Student: The target is a DUF1902 domain-containing protein from Hyphomicrobiales.

Target sequence: MPNLKIYVDEAVWAERSEQLGAALTPVRNMLCKEFNVDVSLCHLAIVPVQGLSDQASVSAEIQILPRPERTNDLIRSACEKLRDLLDQASERRSSVRATALDPATYIALR

Starting minibinder sequence: GQIEANLALEAIRFRTSMRDASRDFRKGMQESEGDPAEMARVRRIHTRQVATAKADYPRRTALVRLGKGPYNQ

Tutor: All structures and outcomes here are computed predictions, judged at the binding interface rather than measured.

Student: What does V42Y do? Val42, on the binder's second helix, rests against the target's Arg93.

Tutor: It is predicted to weaken binding. The mutant has no reliable placement on the target, so its contacts are unknown. A tyrosine ring may be too bulky beside Arg93.

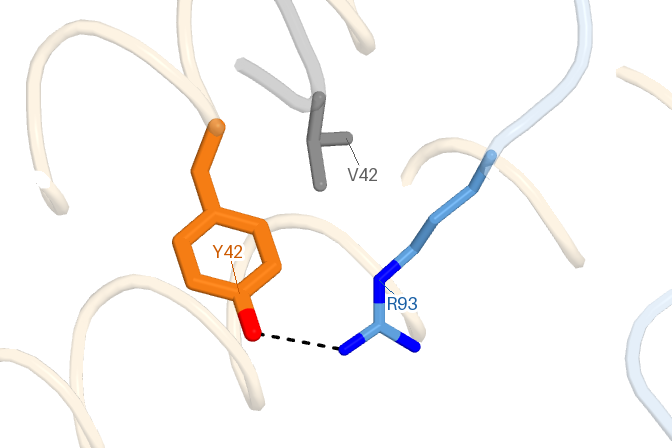
V42Y beside target Arg93, with the old side chain gray, the new one orange and target residues blue. These views use one predicted model apiece and draw its polar contacts as dashes; the text follows the consensus of the predictions, so the two can differ.

Student: What about E38R/I45V on the same helix? Glu38 forms a salt bridge with target Arg93, and Ile45 lies against the target loop of Glu91, Arg92 and Arg93.

Tutor: The pair underperforms in silico, and its docking is uncertain. Arginine could repel Arg93 and valine could cover less of the loop, but their effects cannot be separated.

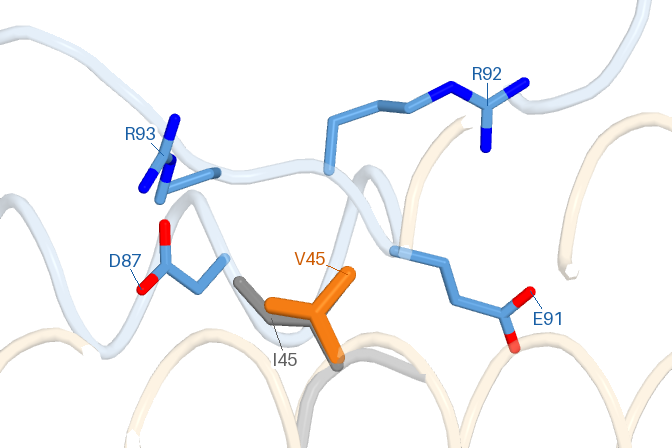
I45V overlaid on the earlier design's pose, with target Asp87, Glu91, Arg92 and Arg93.

Student: And I45L alone, changing the isoleucine against that loop?

Tutor: Predicted binding weakens, and no dependable arrangement emerges. Leucine matches isoleucine in size and hydrophobicity but branches farther from the backbone, which suggests that shape matters here.

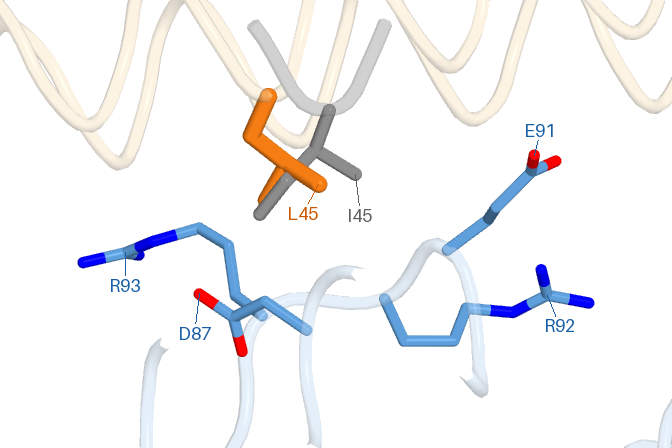
I45L with target Asp87, Glu91, Arg92 and Arg93.

Student: How does V42W/R48K fare? Val42 touches target Arg93, while Arg48, also on the second helix, touches target Gln88 and Glu91.

Tutor: It underperforms the starting design in silico. The complex is too uncertain to read. Tryptophan, like tyrosine, may crowd position 42, though the lysine could also contribute.

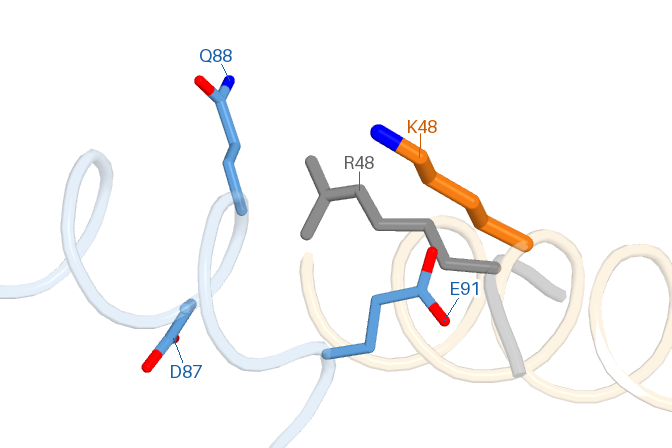
R48K with target Asp87, Gln88 and Glu91.

Student: Gln49, on the second helix, hydrogen-bonds to the backbone of target Glu91. What happens with Q49N?

Tutor: Binding is predicted to weaken. There is no trustworthy pose to inspect, but asparagine holds the same amide on a shorter chain and may not reach the loop.

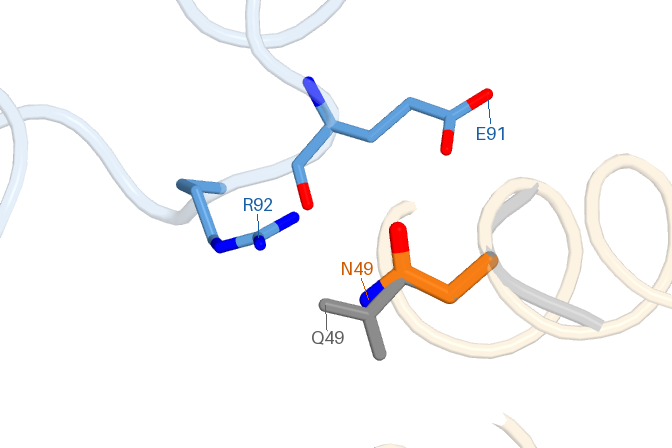
Q49N overlaid on the earlier design's pose, with target Glu91 and Arg92.

Student: What about R43I/R48K? Arg43, on the second helix, has no consistent target contact, and Arg48 lies against target Gln88 and Glu91.

Tutor: This mutant outperforms the start in silico and becomes the working design. Ile43 makes no lasting contact either, and Lys48 keeps only Glu91. Binder Arg41 gains a hydrogen bond to the backbone of target Ser94, and Ile45 now meets target Asp87, while binder Gln49 loses its hydrogen bond to Glu91. The helix may settle differently, but neither substitution can be credited alone.

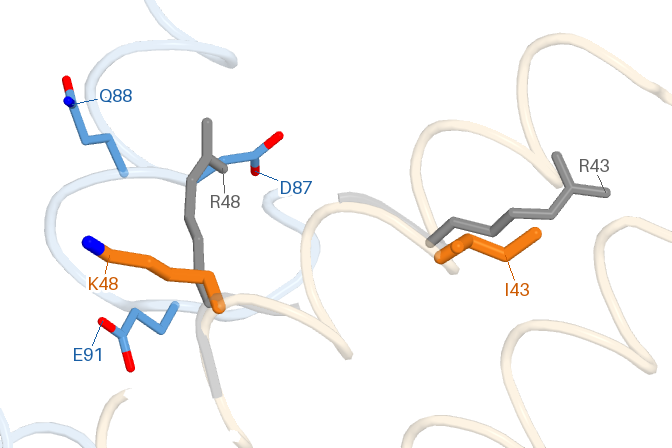
R43I/R48K with target Asp87, Gln88 and Glu91.

Student: Ser17, on the binder's first helix, has no regular partner on the target. What does S17R do?

Tutor: It is predicted to strengthen binding, so the working design now carries S17R/R43I/R48K. Arg17 lies against Glu15 on a target helix and forms a salt bridge with it. The long, positive side chain probably reaches an acid that serine could not.

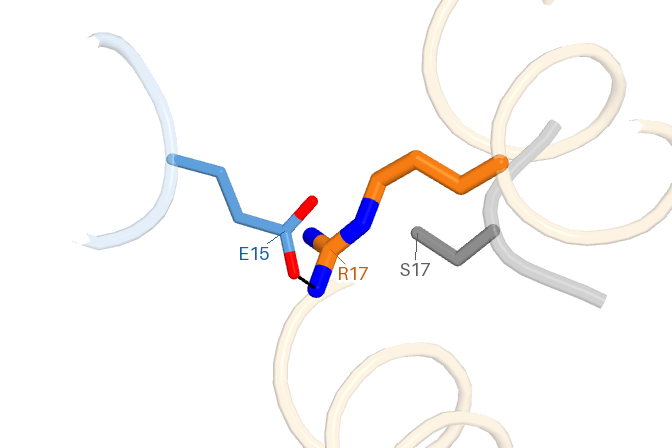
S17R with target Glu15.

Student: And E38F/K48E? Glu38 pairs with target Arg93, and Lys48 touches target Glu91.

Tutor: It underperforms the working design in silico by a wide margin, with no credible docking. Phenylalanine cannot form the salt bridge, and glutamate may repel Glu91. Either or both could be responsible.

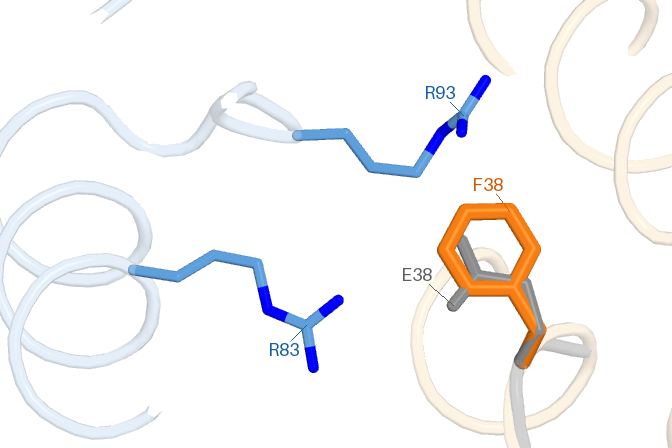
E38F overlaid on the earlier design's pose, with target Arg83 and Arg93.

Student: Glu31, on the first helix, also forms a salt bridge with target Arg93. What comes of E31D?

Tutor: Predicted binding is essentially unchanged, and the working design keeps Glu31. Asp31 preserves the salt bridge, although binder Lys27 loses a hydrogen bond to the backbone of target Asp54. Charge seems to matter more than length at position 31.

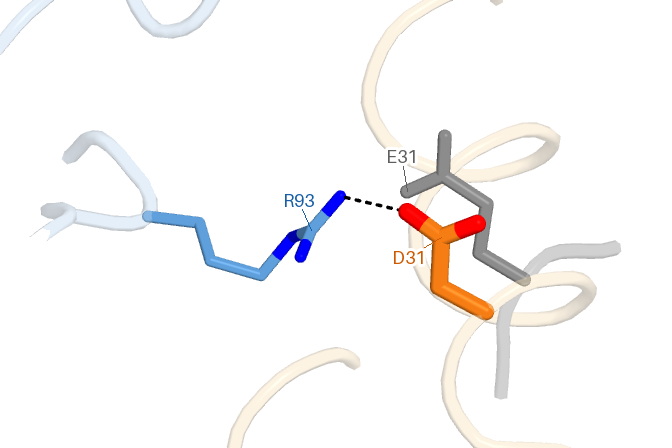
E31D with target Arg93.

Student: Ile45 now sits against target Asp87, Arg92 and Arg93. How about I45R?

Tutor: That is predicted to weaken binding greatly. The binder's position becomes uncertain. Despite the nearby Asp87, a long, charged side chain may fit poorly beside the target's arginines.

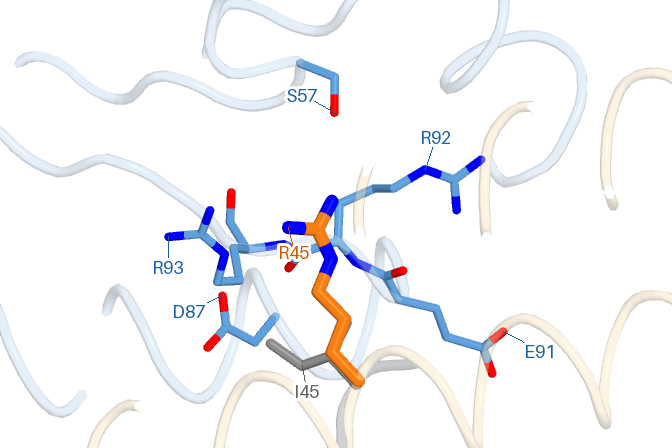
I45R overlaid on the earlier design's pose, with target Ser57, Asp87, Glu91, Arg92 and Arg93.

Student: What does Q49Y do, now that Gln49 rests against target Arg92?

Tutor: It underperforms in silico. Tyr49 still touches Arg92, but binder Arg17 loses its close packing with target Glu15. The rigid ring might shift the binder enough to disturb that contact.

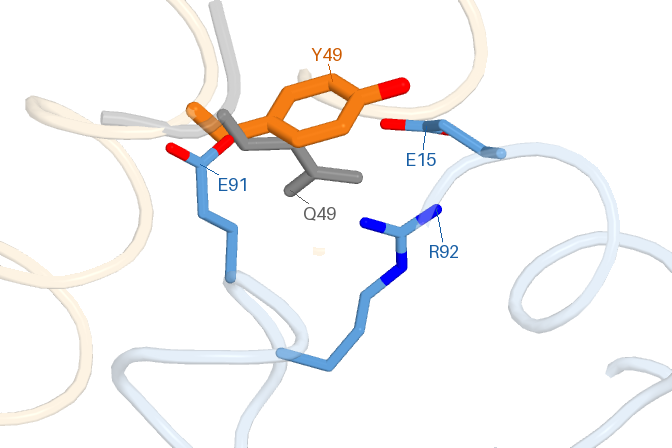
Q49Y with target Glu15, Glu91 and Arg92.

Student: And L66T? Leu66 lies far along the second helix, without a persistent target contact.

Tutor: The prediction is about the same, so Leu66 stays. Threonine does not engage the target either, which probably explains the indifference.

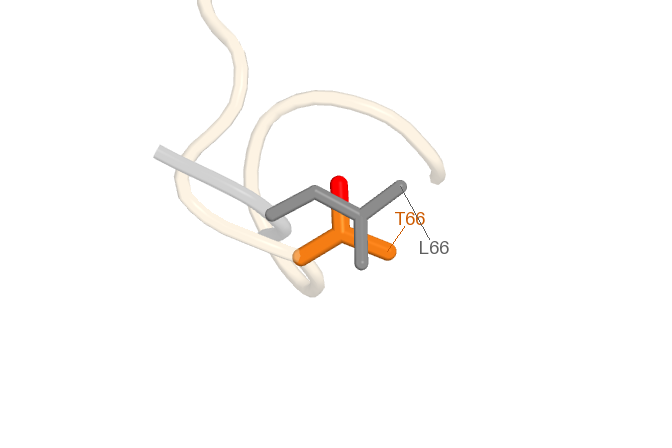
L66T, with no target residue close enough to be drawn.

Student: What happens with I45S, at the isoleucine touching target Asp87, Arg92 and Arg93?

Tutor: Modelled binding weakens sharply, and the mutant finds no convincing place on the target. Small, polar serine probably gives up most of the packing that isoleucine supplies.

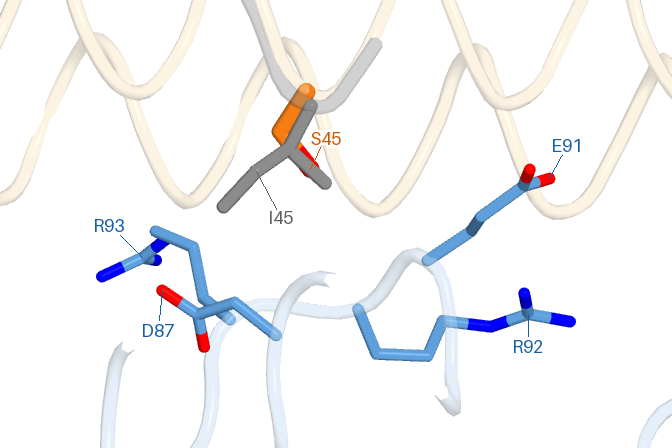
I45S overlaid on the earlier design's pose, with target Asp87, Glu91, Arg92 and Arg93.

Student: How does K48H fare, given that Lys48 leans on target Glu91?

Tutor: It underperforms badly in silico, leaving no reliable contacts to examine. Histidine is shorter, stiffer and mostly neutral, so it may suit this acidic neighbour less than lysine or arginine does.

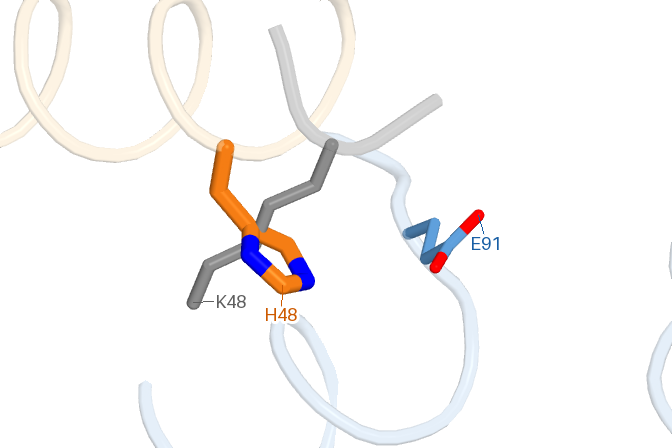
K48H with target Glu91.

Student: What about I45F, where isoleucine meets target Asp87, Arg92 and Arg93?

Tutor: A large weakening of binding is predicted, and the bound arrangement is unclear. The ring may be too big. Together with the leucine result, this suggests that hydrophobicity alone is not enough here.

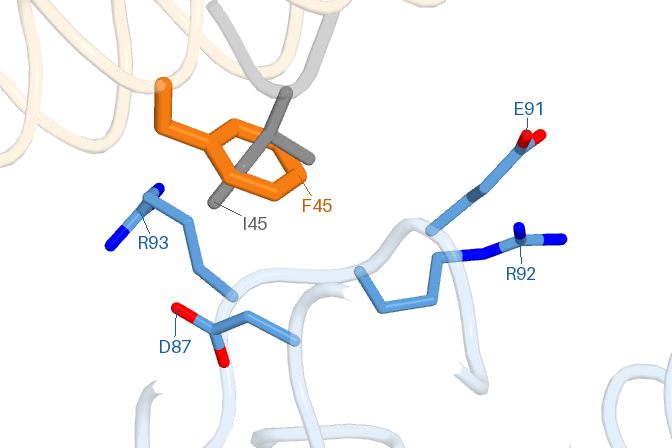
I45F with target Asp87, Glu91, Arg92 and Arg93.

Student: Arg41, on the second helix, forms a salt bridge with target Asp87 and a hydrogen bond to the backbone of Ser94. It also lies against target Arg83 and Arg93, which share its charge. What does R41Y do?

Tutor: The mutant heavily underperforms in silico and cannot be placed with confidence. Tyrosine removes the like-charge pairing but cannot make the salt bridge and may lose the hydrogen bond, which probably costs more than it saves.

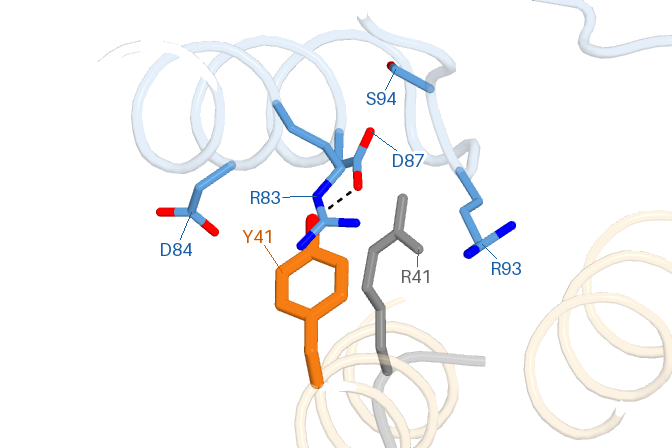
R41Y with target Arg83, Asp84, Asp87, Arg93 and Ser94.

Student: And Q49R, replacing the glutamine against target Arg92?

Tutor: It is predicted to strengthen binding greatly and joins the working design. Arg49 lies against both target Glu91 and Arg92, despite sharing the latter's charge. A long, flexible side chain may follow this loop better than asparagine, glutamine or tyrosine. No salt bridge to Glu91 appears, however, and the contacts do not fully explain so large a gain.

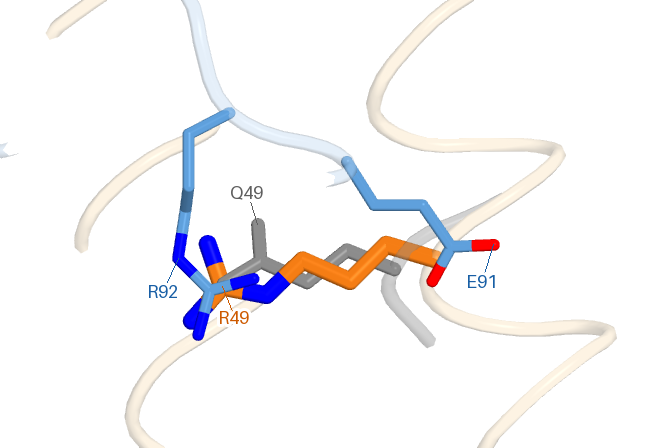
Q49R with target Glu91 and Arg92.

Student: Which design is best overall?

Tutor: The one carrying S17R/R43I/R48K/Q49R, which far outperforms the start in silico and has a confidently predicted interface.

Final sequence: GQIEANLALEAIRFRTRMRDASRDFRKGMQESEGDPAEMARVIRIHTKRVATAKADYPRRTALVRLGKGPYNQ

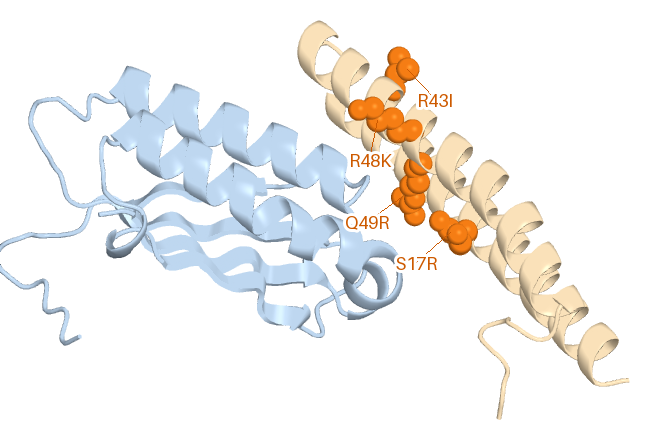
The whole final complex, with the target pale blue, the binder pale orange and the side chains that differ from the start as orange spheres.

Student: What does this target want from a binder?

Tutor: The predictions favor a helix laid against target Asp87 and the loop from Glu91 to Ser94. At its centre they favor isoleucine at binder position 45, over leucine and far over serine, phenylalanine or arginine. Beside it they favor Arg41, which links to target Asp87 and the Ser94 backbone.

Around target Arg93, the favored binder has a compact Val42 and acids at positions 31 and 38. Aspartate serves about as well as glutamate at 31, while the evidence for Glu38 comes from its salt bridge and from paired substitutions only.

The predictions also favor long, positive side chains at binder position 17, facing target Glu15, and position 49, along target Glu91 and Arg92. Lysine is much preferred to histidine at 48, although it has no consistent contact in the final complex and was adopted only together with Ile43. Binder Thr52 hydrogen-bonds to target Glu91, and binder Lys27 to the backbone of target Asp54, but neither position is varied here.

The changes to avoid, on these predictions, are aromatic rings at 41, 42, 45, 48 or 49, a shorter amide at 49, any reshaping of Ile45 and, more tentatively, charge reversals at 38 or 48.